Designing an antibody Fv against the LexA repressor

The target was the repressor LexA from Bacillota, possibly a single domain of it, with this sequence: MHNILTKKQREVLEIIENLMNAKGFAPTVREIRDAVHLASVSTVYTHMEKLKEKGYITWEPSQPRTLRILKTAS

The starting design was an antibody Fv, made of a heavy and a light variable domain: VH: QVQLPESGPRLVKPSETLSLTCSVSGELMKYLHVEWTWIRQHPGKGLEWIGNIDYPGDPDYSPSLKTRLTISIDTSKNQFYLRLNSATAADTAVYYCARRQVVEEDDDKLAAVLDVWGQGTTVTVSS VL: DIVMTQSPLSLPVTPGEPASISCRSSQSLLDSNGNQYLDWYLQKPGQSPQLLIYLASKRASGVPDRFSGSGSGTYFTLKISRVEAEDVGVYYCMQSYEPPLTFGQGTKVEIK

The predicted pose of the binder on its target:
Amino acid sequence: MHNILTKKQREVLEIIENLMNAKGFAPTVREIRDAVHLASVSTVYTHMEKLKEKGYITWEPSQPRTLRILKTAS
Amino acid sequence: QVQLPESGPRLVKPSETLSLTCSVSGELMKYLHVEWTWIRQHPGKGLEWIGNIDYPGDPDYSPSLKTRLTISIDTSKNQFYLRLNSATAADTAVYYCARRQVVEEDDDKLAAVLDVWGQGTTVTVSS
Amino acid sequence: DIVMTQSPLSLPVTPGEPASISCRSSQSLLDSNGNQYLDWYLQKPGQSPQLLIYLASKRASGVPDRFSGSGSGTYFTLKISRVEAEDVGVYYCMQSYEPPLTFGQGTKVEIK
Repeated sequence: MHNILTKKQREVLEIIENLMNAKGFAPTVREIRDAVHLASVSTVYTHMEKLKEKGYITWEPSQPRTLRILKTAS
Repeated sequence: QVQLPESGPRLVKPSETLSLTCSVSGELMKYLHVEWTWIRQHPGKGLEWIGNIDYPGDPDYSPSLKTRLTISIDTSKNQFYLRLNSATAADTAVYYCARRQVVEEDDDKLAAVLDVWGQGTTVTVSS
Repeated sequence: DIVMTQSPLSLPVTPGEPASISCRSSQSLLDSNGNQYLDWYLQKPGQSPQLLIYLASKRASGVPDRFSGSGSGTYFTLKISRVEAEDVGVYYCMQSYEPPLTFGQGTKVEIK
């Protein structure tokens, strides 16, 4: 049950997947914020931490473009 | 108790750089759930968001100020900074630093709110 | 930029009576989950602003129950059920939906 995504968490993960597919490389947190339409990078970080805890992604906050998808939404 | 005193010159000449420091006490700045924020209040007018910075050092700027504006952070000193180049009289204001803190109502209901404000410092741009 | 318009700009009140302030946004502040990114701040005379309400209706820590907020995506209301003398000051709405963050012009509440 810890791995069940909320509606927002699924939306964030799907946007990460879409950005990676469109760009061919990891998006920045700012790019994710803009695509998800959130006003704050800190709320994006909070959702990403929950996704990491659930095993969907990994990333290093101070290192650009280190985001990787470990498990897709579907 | 988190406190955010602002400091810097109170009088700035036109065309010079407005520089302010916010010293954060009662909390360390290496925390992803906070954006360190600058806001100003013009005389007899309302509040204007200037910009913010997270602790990895990635700033976000008001579009109207972006070309003149630099916000930076030094987590070892527990401070963040405002530089506004080419100052004009329109930059005369009370400048506040503030903490924009994530609050979580539930997993899907997150907000970032300006929950702690500095006391404000008046900066006058005049010859 | 999202324009925030407050009404009234000046609100003289009598202690013990209710007060109501409205705020209108130039576009919807609703996200896909129904969250409304509208916050209310109070600036008491000679003080810095302080948070009252976030997400349109949630009271910040330490804010008395007489303050309540509601909203409908573009129209938001702050209500004070029984005004007290310490409630005087300027009330600002702010949208936190998208950058740049923008404030209403403020509503000055004062004892008449």

The site was largely helical, with a polar middle running from the target's Ser40 to His47. Positive charge lay around it, at the target's Arg30 and Arg33, at Lys50, and at Lys7 and Lys8. The heavy chain made most of the starting contacts, with CDR-H1 on the middle, CDR-H2 facing the arginines and CDR-H3 reaching the lysines. The light chain touched the target's Lys7 and Ala39.

Residues are numbered sequentially along each chain, without an antibody numbering scheme. Nothing here rests on binding measurements; every structure and effect was predicted. Each variant was built on the best design up to that point, called the reference, and compared with it.

1. The model suggested that heavy-chain Ala111→Asn together with light-chain Tyr97→Val left affinity about where it was. Position 111, in CDR-H3, only grazed the target's Thr43 with either side chain. In CDR-L3, the tyrosine had brushed the target's His37, Leu38 and Ala39, whereas the valine made a backbone-to-backbone hydrogen bond with Ala39. Meanwhile, heavy-chain Leu32 lost its backbone hydrogen bond to the target's Ser42, so gain and loss may have cancelled. The starting design remained the reference.

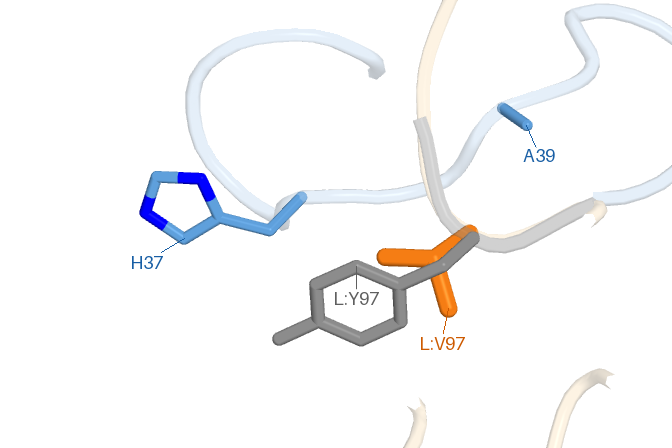
Light-chain Tyr97→Val beside the target's His37 and Ala39, with the old side chain in gray, the new one in orange and target residues in blue. Throughout, dashed lines are the polar contacts of just the one model drawn; the text follows the consensus of the predictions, so the two can differ.

2. Carrying heavy-chain Asp58→Glu, the binder formed a stronger predicted interaction than the reference did. The aspartate, in CDR-H2, had made a salt bridge with the target's Arg30. The longer glutamate lay against that arginine and hydrogen-bonded to it through its own backbone, while heavy-chain Asp54 took over the salt bridge. Hydrogen bonds were lost from heavy-chain Leu32, His33 and Pro59 to the target's Ser42, Glu49 and Arg30, respectively. A better arrangement around Arg30 presumably outweighed them. This variant became the reference.

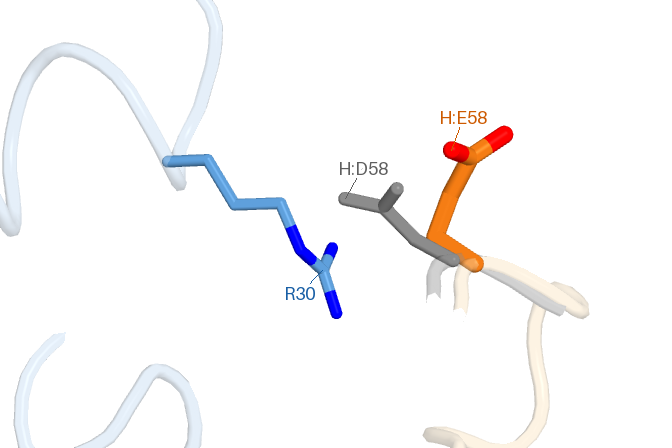
Heavy-chain Asp58→Glu with the target's Arg30.

3. Once heavy-chain Pro59→Lys and light-chain Ser32→Ala were made, the predicted interaction was undermined. The proline had lain at the edge of the target's Arg30, and the serine, in CDR-L1, at the edge of its Lys7, Lys8 and Glu11. The variant could not be placed reliably on the target, so there were no new contacts to read. A lysine beside an arginine might have been repelled, but the effects of the two changes could not be separated. Both were dropped.

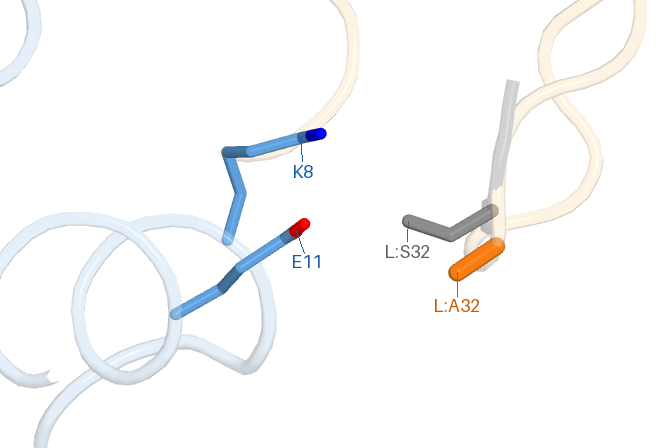
Light-chain Ser32→Ala near the target's Lys8 and Glu11.

4. The model suggested that heavy-chain Asp54→Ser lowered affinity. This CDR-H2 aspartate had linked two parts of the site, forming a salt bridge with the target's Arg30 while hydrogen-bonding to and resting against its Tyr45. With serine, no dependable binding arrangement emerged. A shorter, uncharged side chain probably could not serve both partners, and the aspartate stayed.

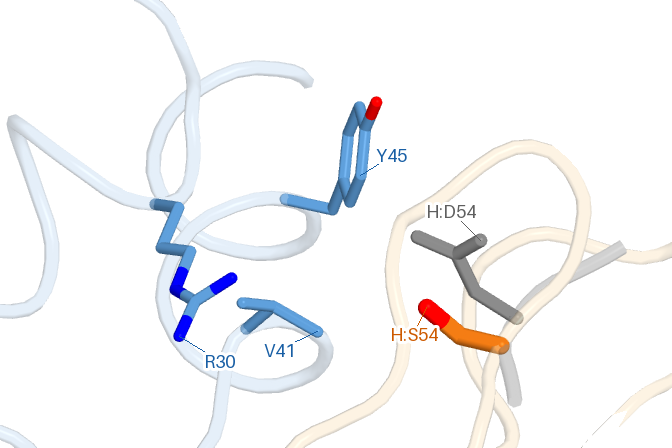
Heavy-chain Asp54→Ser with the target's Arg30, Val41 and Tyr45.

5. With light-chain Ser32→Tyr, the binder's predicted interaction roughly matched that of the reference. Where the serine had hardly reached the target, the tyrosine lay against the target's Lys7 and Glu11 and hydrogen-bonded to the glutamate. Such contacts at the rim compete with water, which may be why they added so little. The change was not kept.

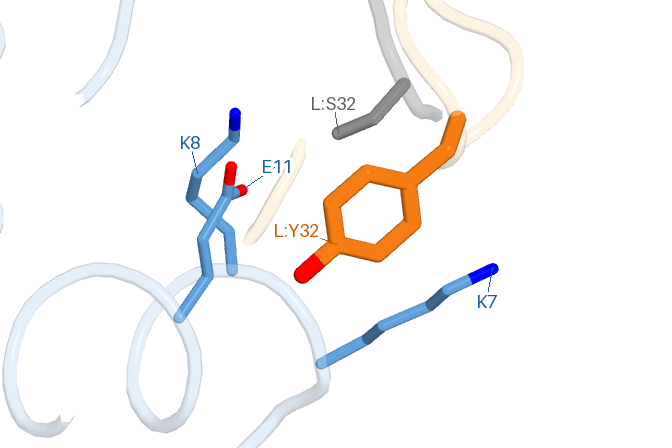
Light-chain Ser32→Tyr with the target's Lys7, Lys8 and Glu11.

6. Once heavy-chain Glu35→Gln was made, the predicted interaction was severely undermined. The glutamate, in CDR-H1, had nestled against the target's Ser40, Val41 and Ser42 and hydrogen-bonded to Ser42. Glutamine has almost the same shape, yet the model could no longer settle on a complex. The amide removes the charge and replaces an accepting oxygen with a donating nitrogen, so this stretch, with its hydroxyls and backbone NH groups, probably needed a carboxylate. The glutamate was retained.

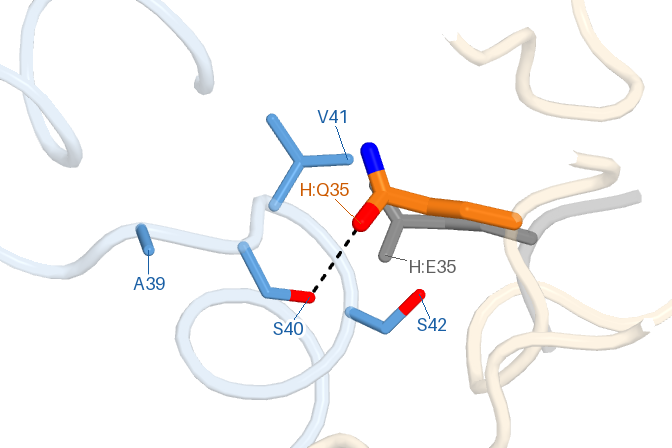
Heavy-chain Glu35→Gln with the target's Ala39, Ser40, Val41 and Ser42.

7. The model suggested that heavy-chain Leu110→Gly left affinity lower than before. The leucine, in CDR-H3, had covered the target's Thr43, Thr46 and His47 along one helix face, while glycine only skimmed Thr43. The loss spread through the loop: heavy-chain Val102 came away from Thr43, and heavy-chain Glu104 and Asp107 lost their salt bridges to the target's Lys50. The leucine seemed both to supply hydrophobic contact and to hold its neighbours in position. The reference stood.

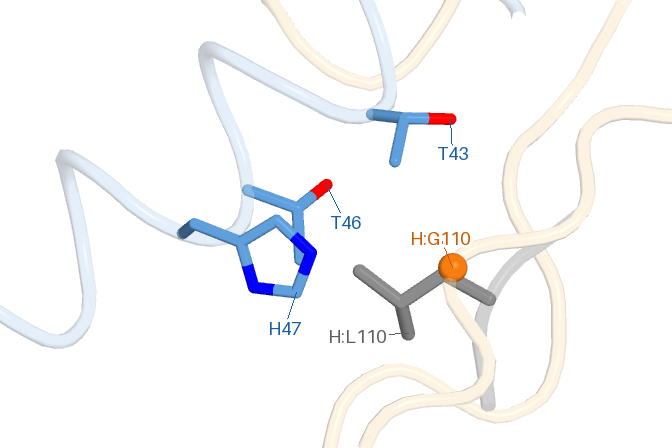
Heavy-chain Leu110→Gly with the target's Thr43, Thr46 and His47.

8. Carrying light-chain Ser32→Gly, the binder was predicted to interact about as well as the reference. The serine's faint contact with the target disappeared, and heavy-chain His33 regained its hydrogen bond to the target's Glu49. Since tyrosine and glycine both fared like serine, side-chain size apparently mattered little here. The serine stayed.

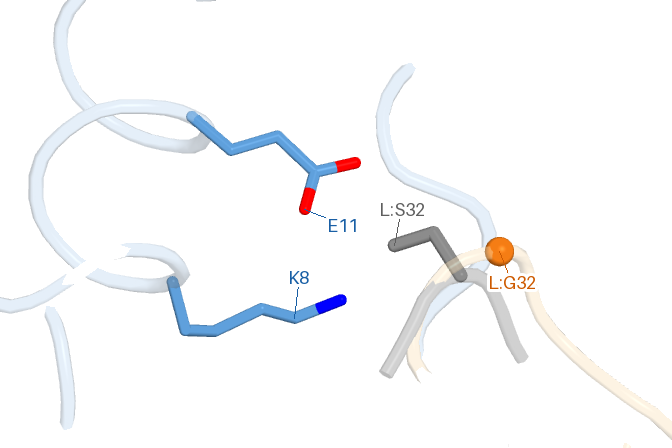
Light-chain Ser32→Gly near the target's Lys8 and Glu11.

9. Once light-chain Tyr37→Gln was made, the predicted interaction was essentially preserved. This CDR-L1 tyrosine had only brushed the target's Leu38, and the glutamine made no lasting contact. Nearby, light-chain Asn33 came to rest on the target's Lys8 and hydrogen-bonded to it, without any clear net benefit. The reference did not change.

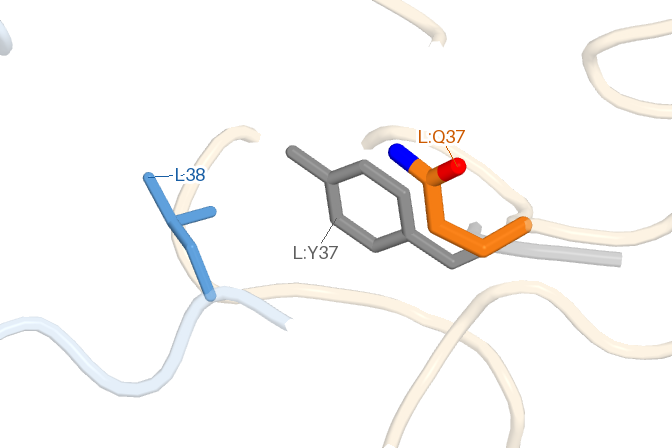
Light-chain Tyr37→Gln near the target's Leu38.

10. The model suggested that light-chain Ser96→Asn raised affinity. Both side chains, in CDR-L3, made only glancing contact with the target's Ala39, so the position's own contacts did not explain the result. Elsewhere, heavy-chain Leu32 recovered its backbone hydrogen bond to the target's Ser42, and heavy-chain Arg100 settled against the target's Ser40. The asparagine may have acted indirectly, by adjusting how the loops sat together. This variant became the reference.

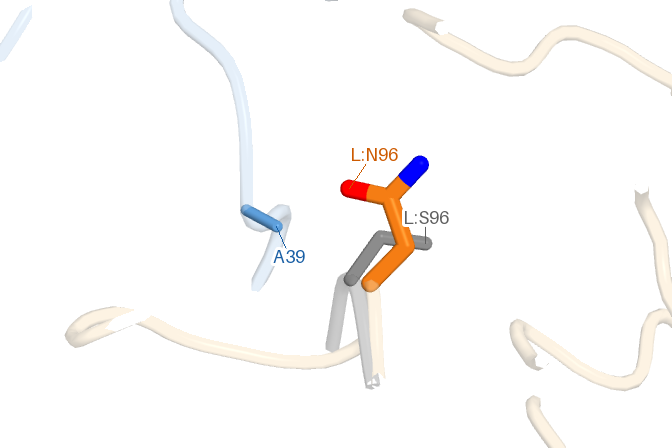
Light-chain Ser96→Asn near the target's Ala39.

11. With heavy-chain Tyr55→Leu, the binder formed a stronger predicted interaction than the reference did. The tyrosine, in CDR-H2, had just reached the target's Pro61 and Ser62, and the leucine had no persistent contact at all. Next door, heavy-chain Asp54 moved against the target's Val41 and gave up its hydrogen bond to the target's Tyr45. Removing the ring may have let the loop sit more comfortably, though the contacts offered no clear reason. The leucine was carried forward.

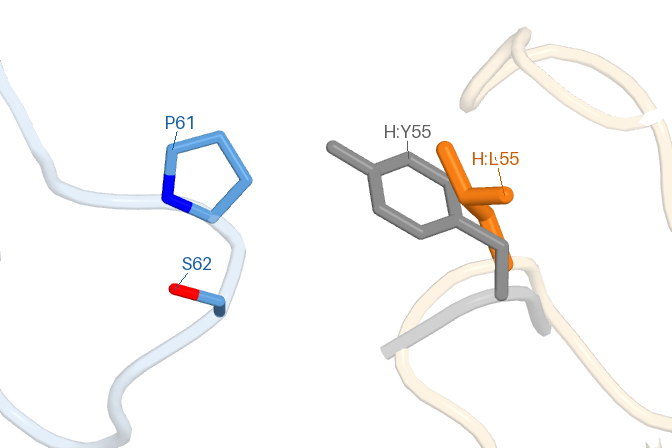
Heavy-chain Tyr55→Leu near the target's Pro61 and Ser62.

12. Once heavy-chain Arg100→Tyr and Glu104→Ser were made, both in CDR-H3, the predicted interaction stayed much as in the reference. The tyrosine rested on the target's Ser40 as the arginine had, while the serine gave up the glutamate's salt bridge to the target's Lys50. Light-chain Asp31 gained a salt bridge to the target's Lys8, and heavy-chain Glu35 and Asp54 gained hydrogen bonds to the target's Ser42 backbone and Tyr45, respectively. These may have offset the loss. Neither change was kept.

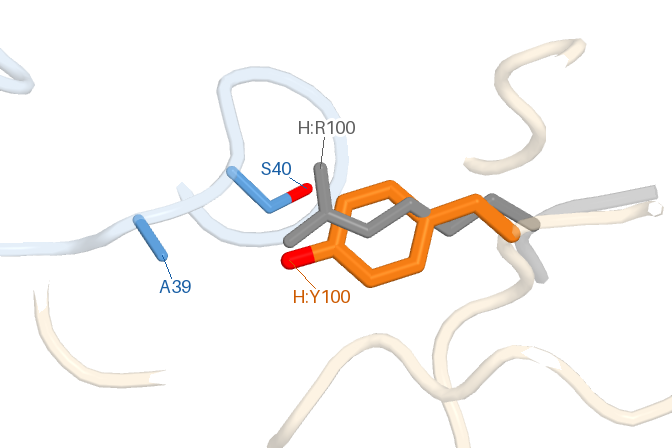
Heavy-chain Arg100→Tyr with the target's Ala39 and Ser40.

13. The model suggested that light-chain Asn33→Asp together with light-chain Tyr37→Trp left affinity higher than before. The asparagine had only skirted the target's Lys7 and Lys8, whereas the aspartate formed a salt bridge with Lys8, despite lying near the like charge of the target's Glu11. The tryptophan, like the tyrosine, just grazed the target's Leu38. Heavy-chain Asp54 also shifted from the target's Val41 back to its Tyr45, restoring that hydrogen bond. The salt bridge was a plausible contributor, but neither change was tested alone. Both entered the reference.

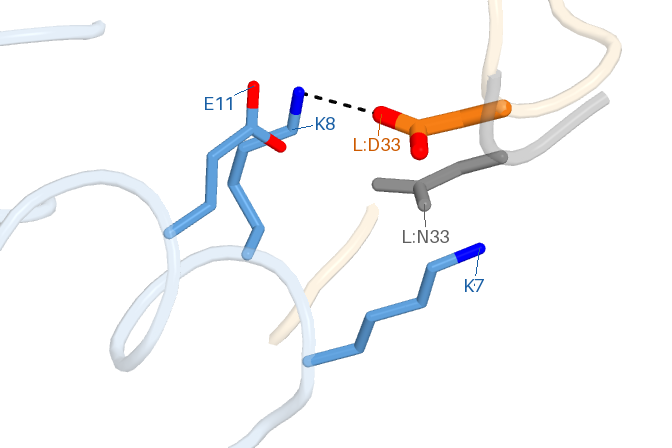
Light-chain Asn33→Asp with the target's Lys7, Lys8 and Glu11.

14. Carrying heavy-chain Arg100→Asn, the binder roughly matched the reference in predicted strength. The arginine had leaned on the target's Ser40, and the shorter asparagine only just reached Ser40 and Ser42. Heavy-chain Glu35 traded its packing on Ser42 for a backbone hydrogen bond, and heavy-chain Pro56 met the target's Pro61. Position 100 thus seemed to need neither positive charge nor length. The arginine stayed.

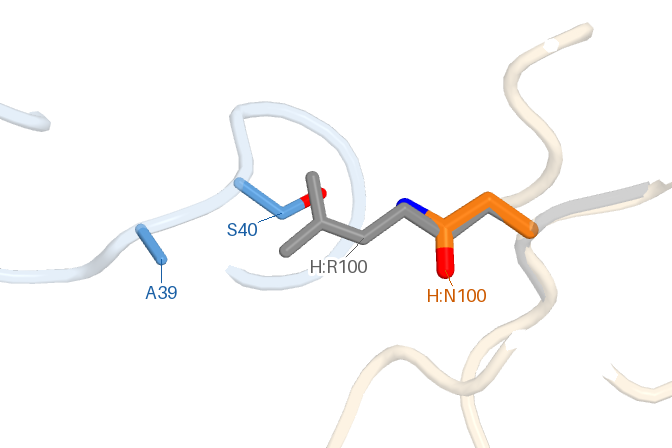
Heavy-chain Arg100→Asn with the target's Ala39 and Ser40.

15. Once heavy-chain Asp60→Ser was made, the predicted interaction became much weaker. This CDR-H2 aspartate had formed salt bridges with the target's Arg30 and Arg33, and the serine managed only a hydrogen bond to Arg30. Heavy-chain Glu58 packed against Arg30, but heavy-chain Glu35 and Asp54 lost their packing on the target's Ser42 and Tyr45. A neutral hydroxyl was probably a poor substitute for a charge shared between the arginines. The aspartate was retained.

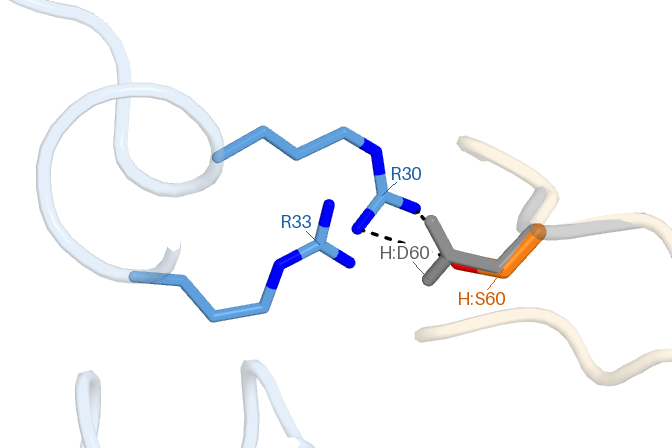
Heavy-chain Asp60→Ser with the target's Arg30 and Arg33.

16. The model suggested that heavy-chain Pro59→Ser left affinity about where it was. Proline and serine alike made only marginal contact with the target's Arg30, so the rigid ring appeared dispensable. Together with the tolerance of light-chain position 32, this pointed to the lysine as the likelier cause of the loss in variant 3, although it was never tested alone. The reference stood.

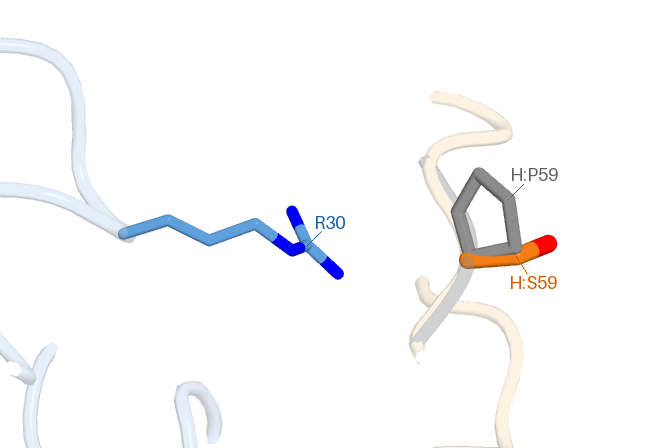
Heavy-chain Pro59→Ser near the target's Arg30.

The best design overall was variant 13. It carried heavy-chain Tyr55→Leu and Asp58→Glu, and light-chain Asn33→Asp, Tyr37→Trp and Ser96→Asn. It was predicted to bind far better than the starting design, and its interface was modelled with confidence.

Its sequence was: VH: QVQLPESGPRLVKPSETLSLTCSVSGELMKYLHVEWTWIRQHPGKGLEWIGNIDLPGEPDYSPSLKTRLTISIDTSKNQFYLRLNSATAADTAVYYCARRQVVEEDDDKLAAVLDVWGQGTTVTVSS VL: DIVMTQSPLSLPVTPGEPASISCRSSQSLLDSDGNQWLDWYLQKPGQSPQLLIYLASKRASGVPDRFSGSGSGTYFTLKISRVEAEDVGVYYCMQNYEPPLTFGQGTKVEIK

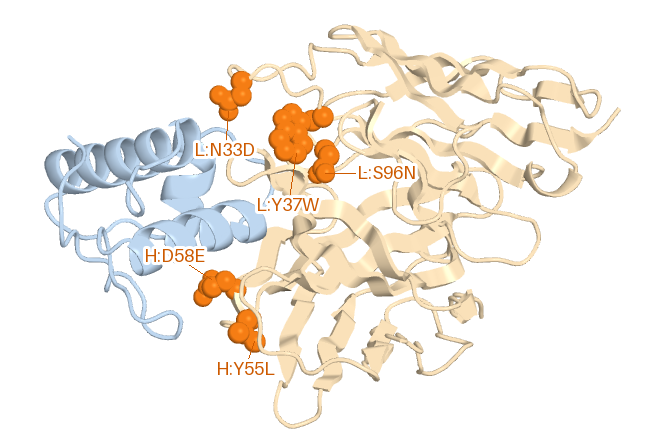
The whole final complex, with the target in pale blue, the binder in pale orange and the side chains that differ from the start as orange spheres.

For this target, the predictions favored acidic side chains arranged around a hydrophobic contact. They depended most on heavy-chain Glu35, against the target's Ser40 to Ser42, and on heavy-chain Asp60, paired with the target's Arg30 and Arg33. They also favored heavy-chain Asp54 between the target's Arg30 and Tyr45, and glutamate over aspartate at heavy-chain position 58. On the target's Thr43, Thr46 and His47, they favored the nonpolar bulk of heavy-chain Leu110.

The modelled interface was completed by heavy-chain Leu32 and Val102 on the middle of the site, heavy-chain Glu104 and Asp107 at the target's Lys50, and heavy-chain Asp108 and light-chain Asp33 at the target's Lys8. Most of these were never varied, and Glu104 could be spared in one paired change. Light-chain Asn96 and heavy-chain Leu55 were favored despite little or no direct contact, while light-chain position 32 and heavy-chain position 100 tolerated quite different side chains.

The predictions argued against neutralizing heavy-chain Glu35, Asp54 or Asp60, against stripping away the side chain of heavy-chain Leu110 and, more tentatively, against placing a positive charge beside the target's Arg30.